# Fitting a minibinder to a lipase surface

This site on a therian triacylglycerol lipase poses a mixed chemical problem. Hydrophobic side chains lie close to charged groups and exposed backbone, so a binder must cover greasy surface without stranding polar atoms away from water.

Target sequence: ILGLWTVTLLLLGKEVCYVDLGCFVDDDPWGGTLIRPLKVLPWSPETINIHFLLYTNENPNYFQMLQPSEPSTIEYSNFKTDRKTRFVIHGYIDKEKTVGRQTCNMFQVEQLNCICGDWKEGSQTTYTQAANNIRVMGAEVANTIKVLSVSRKLLSVPYSYCLGALGNPDLYC

Starting 65-residue minibinder: MRLRVRVTRNGQPVPPEDLEDIYEVLEEPYNIGAGILALLPDAEVTIWRRLPDGSEVTLEFENED

Co-folded model of the target and the binder:
């Protein structure tokens, strides 16, 4: 198994690229340093299994899945361009289902789009792998922001990002 | 890309010499912020994290390039 990994790294160099997200290297500052000694490339967004789940004041108890690659999922959603948008992303080994909805519900005191990032599969691996996978999650958040802003005259989008620790439900931005 | 990250804990700036003590709670938010700024280099990104002890850590990102 180590031989397979070694051969793959030698043949492909030290970088992976994903459509619309750019390229990710395993060099400084991500790996090969005193604090981050292991060089690990992030998984693809499909392997991480990234999903964005919209909660709004109109649908506080069920999500609407947003797919940046499918604009109709945004068009037919309750997403409102005249509201603040907040991203809530669970942390390492956590899960979105309960924590994400509960966090978004706490924001119901104001009108906003609350988008929960679900990366459960990509967070349930070694910590080093998960820490690198979350780089791809960050890029997907940025790509989603671009898509949400494209047909709207938004120069900047107010957003908050949350990071969960193992077993802690209060990891929010 | 060069990122400036200002870290506060419970609203108080964390000196650079103290960052090592909280490194474990900074890595995930740093990596998310770096991922965002790679695609949105002009964005202003603030990430909050509430720790199990009830304290809050914030990271404020700015791309210096």
């Amino acid at each position: 198994i180590l031989g397979l990994w070694t051969v793959t790294l030698l043949l492909l160099g030290k970088e992976v690229c994903y459509v619309d997200l750019g390229c990710f290297v395993d060099d400084d500052p991500w790996g090969g340093t005193l604090i981050r000694p292991l060089k690990v490339l992030p998984w693809s967004p499909e392997t991480i299994n990234i999903h964005f789940l919209l909660y709004t004041n109109e649908n506080p108890n069920y999500f609407q899945m947003l797919q940046p690659s499918e604009p109709s999922t945004i068009e037919y959603s309750n997403f409102k361009t005249d509201r603040k948008t907040r991203f809530v992303i669970h942390g390492y080994i956590d899960k979105e289902k309960t924590v994400g909805r509960q966090t978004c519900n706490m924001f119901q005191v104001e009108q906003l789009n609350c988008i929960c990032g679900d990366w459960k599969e990509g967070s349930q691996t070694t910590y080093t792998q998960a820490a690198n996978n979350i780089r791809v999650m960050g890029a997907e958040v940025a790509n989603t922001i671009k898509v949400l802003s494209v047909s709207r005259k938004l120069l900047s989008v107010p957003y908050s990002y949350c990071l969960g620790a193992l077993g802690n439900p209060d990891l929010y931005c | 890309m060069r990122l400036r990250v200002r870290v506060t804990r419970n609203g108080q700036p964390v000196p650079p010499e103290d960052l090592e003590d909280i490194y474990e709670v900074l890595e995930e938010p740093y990596n998310i912020g770096a991922g965002i700024l790679a695609l949105l280099p002009d964005a202003e990104v603030t990430i909050w994290r509430r720790l199990p002890d009830g304290s809050e850590v914030t990271l404020e990102f700015e791309n210096e390039d």

All structures and effects here come from computed models and interface scores, not from experiments. The binder meets the target mainly through its first helix, the following loop and its second strand. Each mutant is made from, and compared with, the best design so far, called the template.

## The second strand and its surroundings

The first mutant combines P to L at position 29 with W to L at position 48, and scores far below the template. Helix residue P29 has no steady target contact, while strand residue W48 rests on target Y172 and C173. The mutant cannot be placed reliably, so its contacts are unknown.

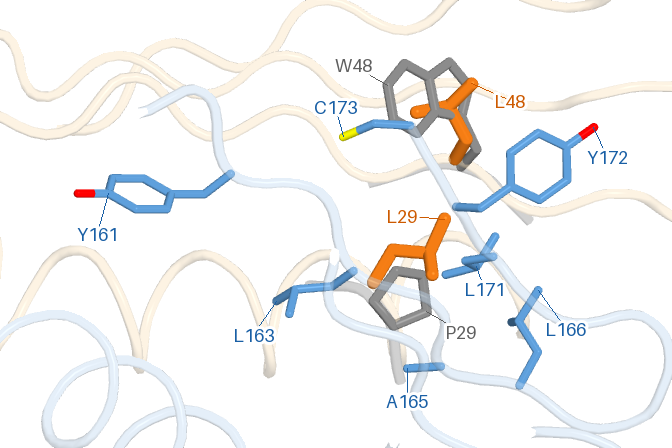
W to L at position 48 and P to L at position 29, old side chains gray and new orange, with target L163, Y172 and C173 in blue. Each close-up shows one of several predicted models, with close polar atoms joined by dashes; only those that persist from model to model count as bonds in the text.

Pairing P to L at position 29 with E to K at position 44 leaves the score about level. L29 finds no steady partner, and K44 in the loop only grazes target Y159. Leucine seems tolerable at 29, which suggests that losing the ring at 48 caused the previous drop.

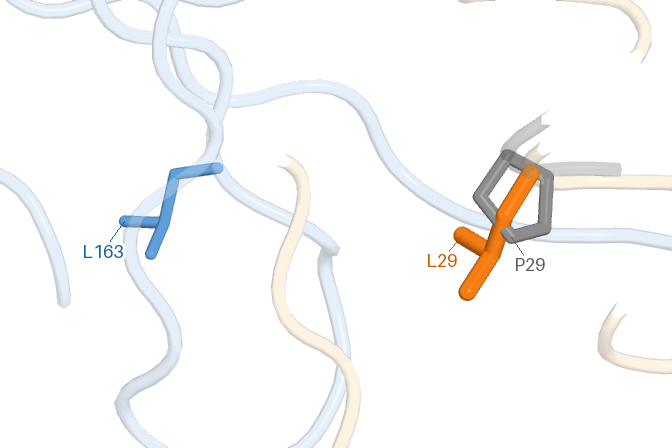
P to L at position 29, with target L163.

With W to Y at position 48 and R to A at position 49, the design is a better predicted binder and becomes the template. Y48 keeps an aromatic ring against target Y172 and C173, while A49 largely gives up the contact with target L171. These contacts do not explain the gain, and neither mutation can be credited alone.

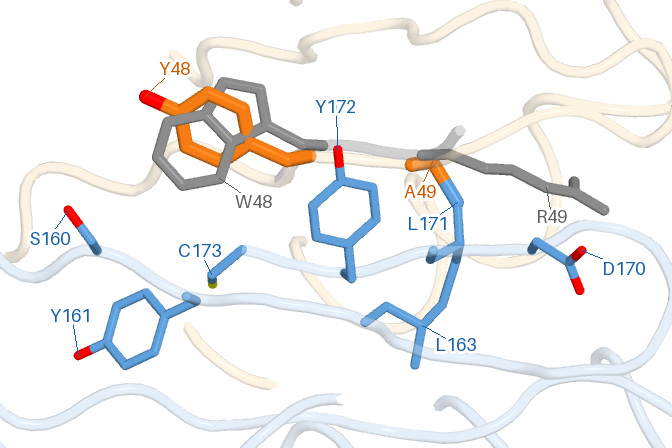
W to Y at position 48 and R to A at position 49, with target L171, Y172 and C173.

## The helix face and adjoining loop

Changing A to W at position 34, L to Y at position 39 and L to I at position 40 gives a far inferior score. W34 still meets target W30, and I40 still meets target A142, I145 and K146. Y39 adds hydrogen bonds to the target backbone at D20, L21 and G22, but binder I36 leaves target G138. The bulkier rings may keep the helix from seating closely.

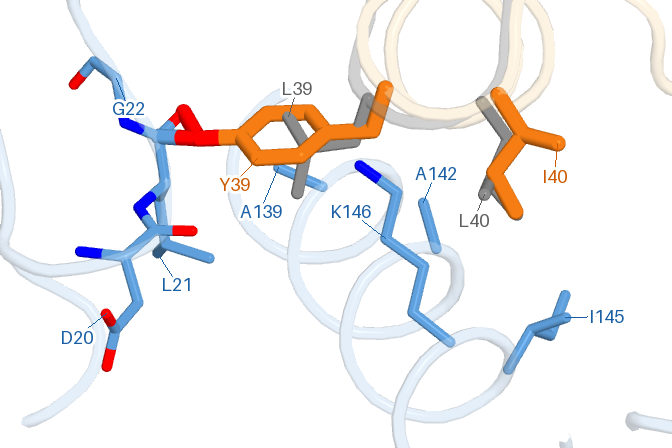
L to Y at position 39 and L to I at position 40, with target D20, L21, A142 and K146.

A mutant with E to D at both positions 28 and 56 scores below the template. E28 hydrogen-bonds to the backbone of target Y92, whereas D28, a carbon shorter, bonds to target Y127 instead. Reach may matter here, although position 56, on the third strand, also loses a faint contact with target Y172.

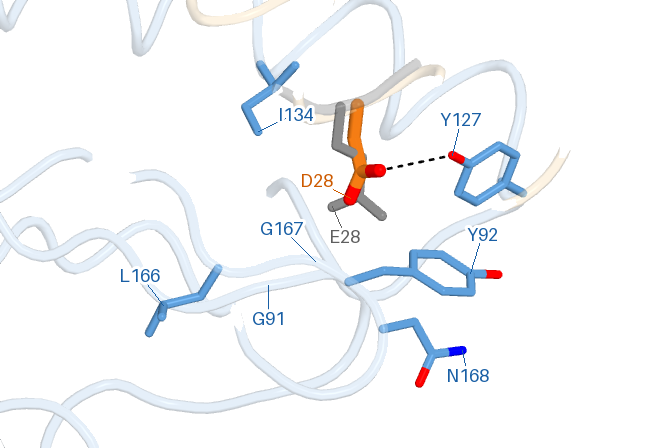
E to D at position 28, with target Y92, Y127 and I134.

Together, Y to I at position 23, G to I at position 35 and T to M at position 46 make a far poorer predicted binder. Position 23 lets go of target I35, and the binder shifts, with M46 bonding backbone to backbone with target F87 and I89. G35 lies lightly against target R135, G138 and A139, but its replacement sits on target C162, A165 and L166. A branched side chain probably lacks room in the original spot.

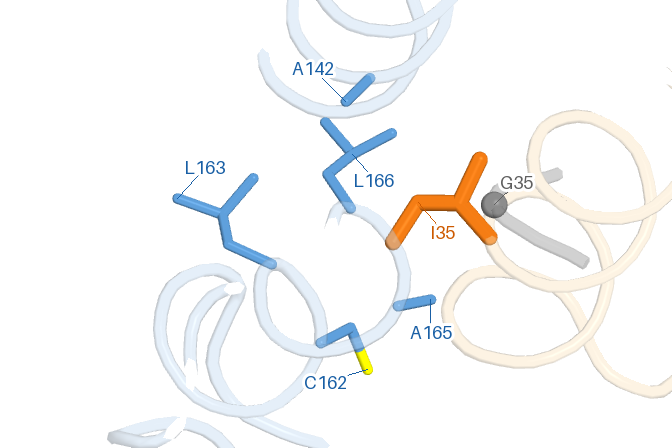
G to I at position 35, with the old binder overlaid on the new pose beside target C162, A165 and L166.

E to P at position 44 with Y to P at position 48 scores far below the template. The binder docks differently: position 44 moves from near target Y159 to target I35 and R36, and position 48 loses target Y172 and C173. Proline lacks both an aromatic ring and a backbone NH, so it plausibly disrupts the strand.

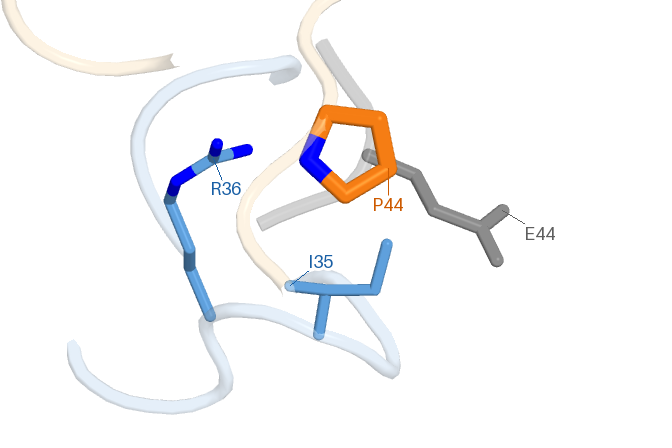
E to P at position 44, with the old binder overlaid on the new pose beside target I35 and R36.

The mutant carrying I to F at position 32 and E to R at position 44 is superior by the score, and both mutations carry forward. F32 keeps the isoleucine's contacts with target I89 and I134 and extends to target M137, G138, V141 and C173. R44 merely brushes target S160. Fuller packing of a hydrophobic pocket is the likely explanation, though F32 is not tested alone.

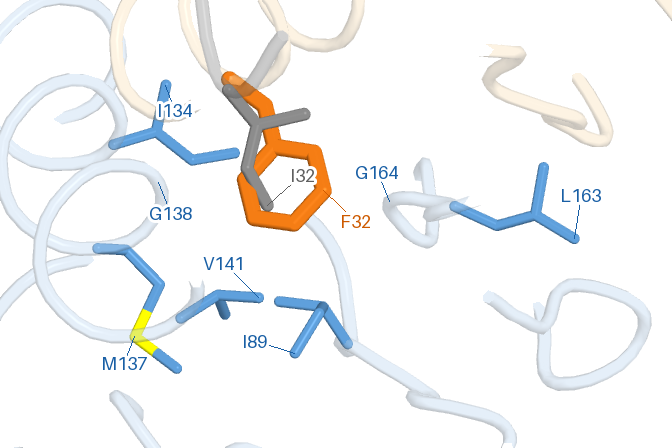
I to F at position 32, with target I89, I134, M137 and V141.

Combining E to S at position 24, P to V at position 29 and L to R at position 40 yields a poorer predicted binder. Position 24 loses its backbone hydrogen bond to target Y127, and position 29 comes off target L166. Where L40 nestles against target A142, I145 and K146, arginine hardly makes contact, perhaps because its charge suits this patch poorly.

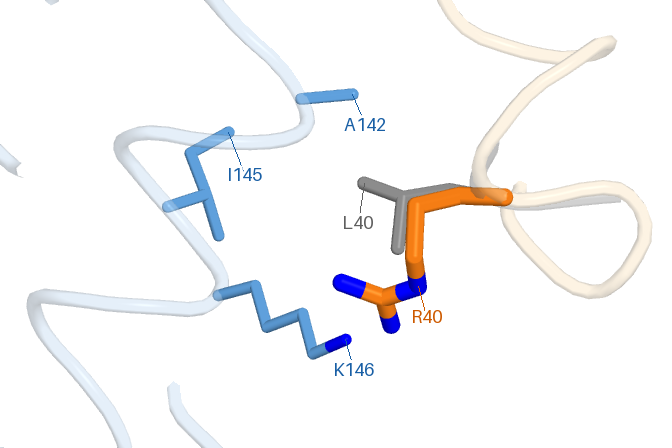
L to R at position 40, with target A142, I145 and K146.

Y to F at position 23, N to D at position 31 and F to W at position 32 are together far inferior by the score. F23 loses target I35 and R36, and W32 reaches target W119 in a shifted pose. D31 gives up the asparagine's hydrogen bond to the backbone of target A131 and forms a salt bridge with target R36, while binder E27 loses its own. The two acids may compete for that arginine.

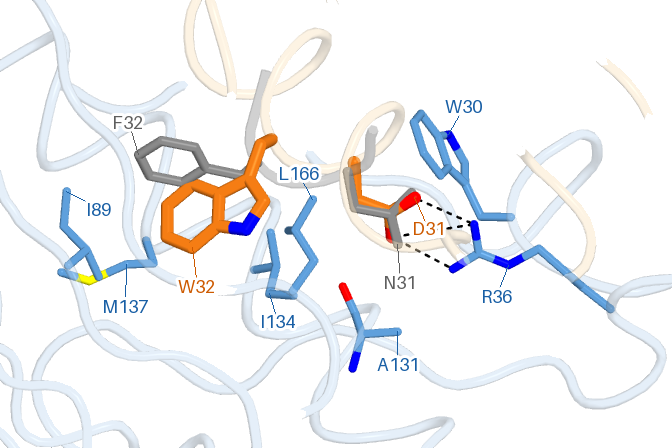
F to W at position 32 and N to D at position 31, with target W30, R36, I89 and I134.

## The helix's far end and polar flank

With G to A at position 35 and L to A at position 39, the mutant scores below the template. The new methyl at 35 presses on target R135 and G138. A39 makes a backbone hydrogen bond to target K146 but sheds the leucine's packing against target L21, A139, A142 and N143. Either crowding or lost coverage could be responsible.

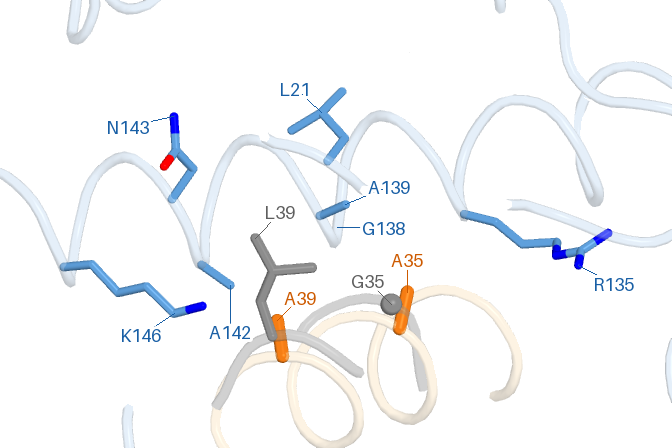
L to A at position 39 and G to A at position 35, with target L21, R135, G138 and A142.

E to Q at position 28 with L to A at position 39 roughly ties the template, which stays. Q28 preserves the bond to the backbone of target Y92, and A39 touches target A139. This points toward A35 as the previous liability, unless Q28 is offsetting a cost of A39.

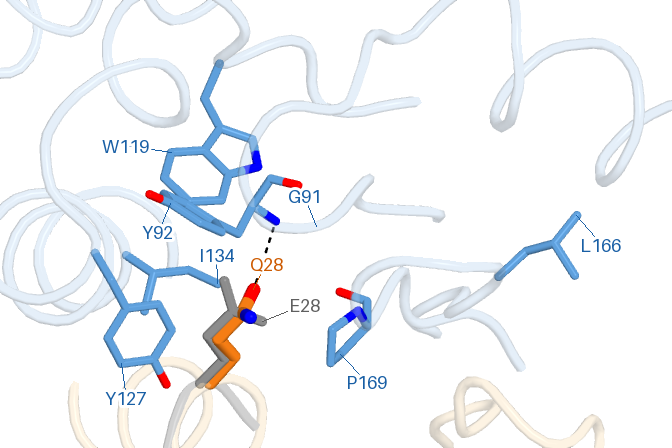
E to Q at position 28, with target Y92 and Y127.

Changing E to Q at position 28, P to L at position 29 and R to P at position 44 gives a mutant that scores above the template and replaces it. Q28 holds the backbone of target Y92 without a charge, position 29 trades target L166 for L163, and P44 only skims target Y161. Leucine may also suit a helix better than proline. Q28 and L29 each appear earlier without a gain, so the benefit may depend on the combination.

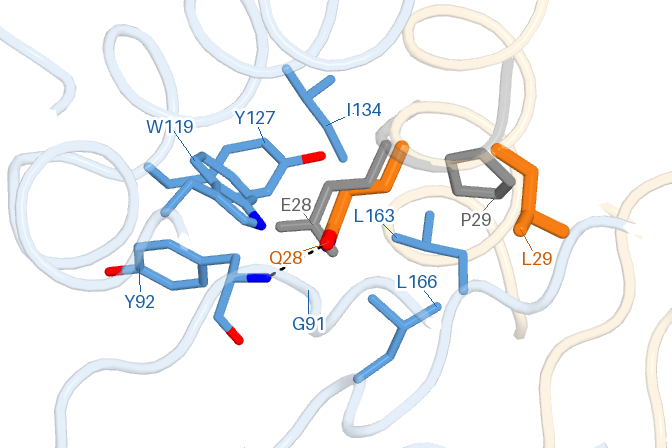
E to Q at position 28 and P to L at position 29, with target Y92, Y127, L163 and L166.

G to A at position 35, L to V at position 40 and E to K at position 56 produce a poorer predicted binder. A35 again presses on target R135 and G138, and the shorter V40 no longer reaches target I145. K56 gains contact with target Y172, apparently without compensating.

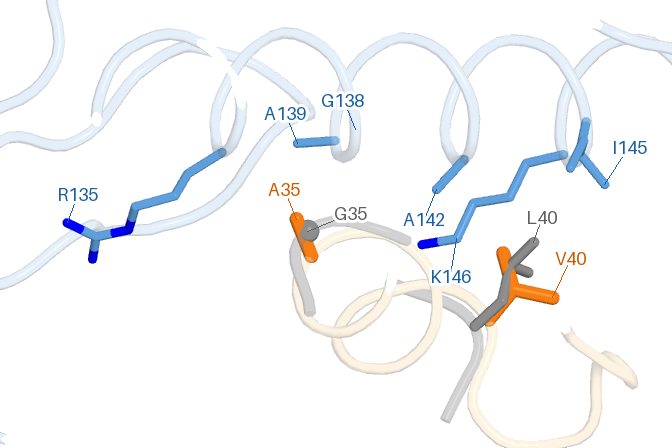
L to V at position 40 and G to A at position 35, with target G138, A142 and I145.

The pairing of V to R at position 25 and Q to Y at position 28 is inferior by the score. Position 25 goes from no steady contact to grazing target L166. Y28 spreads over target Y127, A131, I134 and L166 but loses the bond to target Y92, as D28 does. That bond appears to be worth more than added bulk.

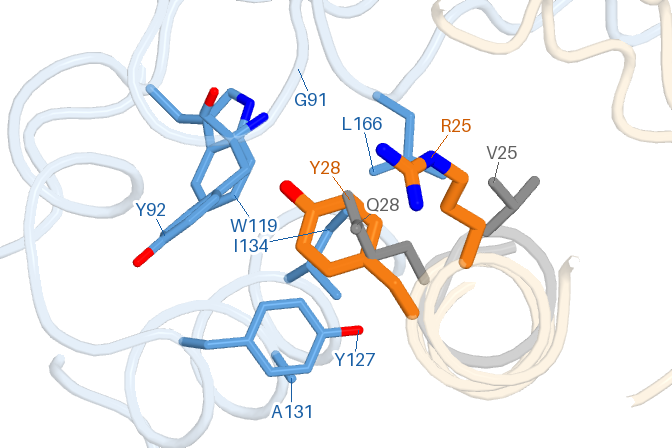
Q to Y at position 28 and V to R at position 25, with target Y92, Y127 and L166.

N to D at position 31 with G to A at position 35 scores far below the template. D31 exchanges contacts with target W30, R135 and A131 for a salt bridge to target R36. A35 meets target R135 and G138, while binder E24 and E27 lose hydrogen bonds to target Y127. The drop exceeds those of the other A35 mutants, suggesting an added cost from aspartate, whose charged side chain cannot donate a hydrogen bond.

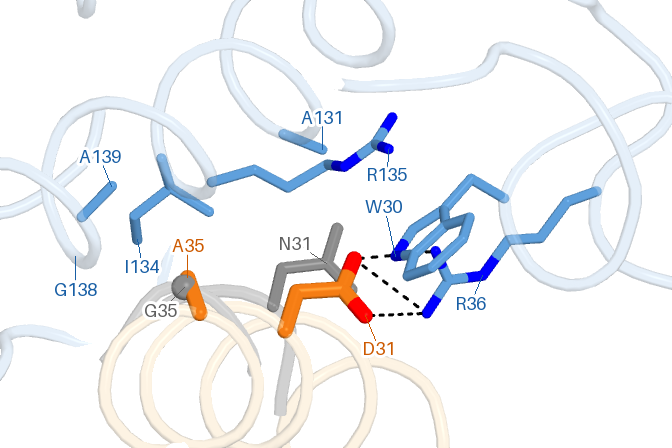
N to D at position 31 and G to A at position 35, with target W30, R36, A131 and G138.

Y to S at position 30 and L to W at position 39 make a far poorer predicted binder. Serine forfeits the tyrosine's packing against target W30. W39 reaches target D20 and bonds to the backbone of target L21, much as Y39 does. The lost ring at 30, excess bulk at 39, or both may be to blame.

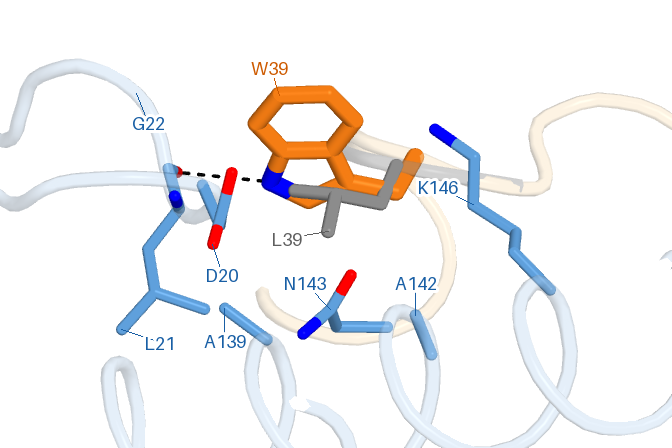
L to W at position 39, with target D20, L21, A139 and A142.

## The whole interface

The best design scores far above the start and has a confidently predicted interface. It carries Q28, L29, F32, P44, Y48 and A49.

Its sequence: MRLRVRVTRNGQPVPPEDLEDIYEVLEQLYNFGAGILALLPDAPVTIYARLPDGSEVTLEFENED

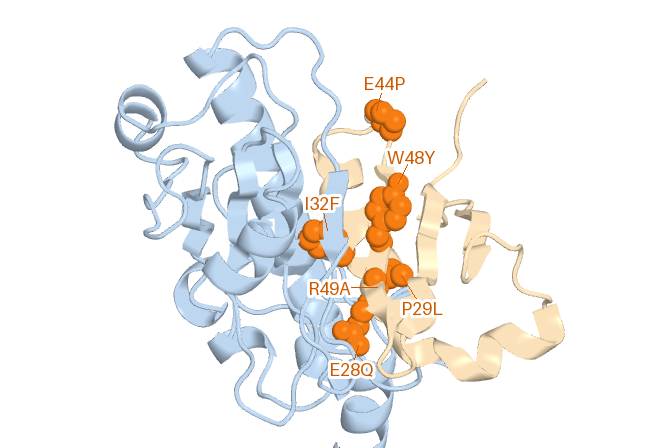
The final complex, with the target pale blue, the binder pale orange and side chains that differ from the start as orange spheres.

The predictions favor a helix with phenylalanine at 32, filling the pocket around target I89, I134 and M137, and leucine at 40 against target A142 and I145. Binder L29 and Y30 cover target L163 and W30, respectively. Alongside, they favor an aromatic residue at 48, where the final tyrosine pairs its backbone with those of target Y161 and L163.

On the polar flank, the favored arrangement pairs binder E27 with target R36, asparagine at 31 with the backbone of target A131, and glutamine or glutamate at 28 with the backbone of target Y92.

Because mutations come in groups, what to avoid is inferred: anything larger than glycine at 35, aspartate at 31, large rings at 39, leucine or proline at 48, and replacement of Y23 or L40. In these models, extra contacts do not ensure a better design, and a close fit appears to matter more.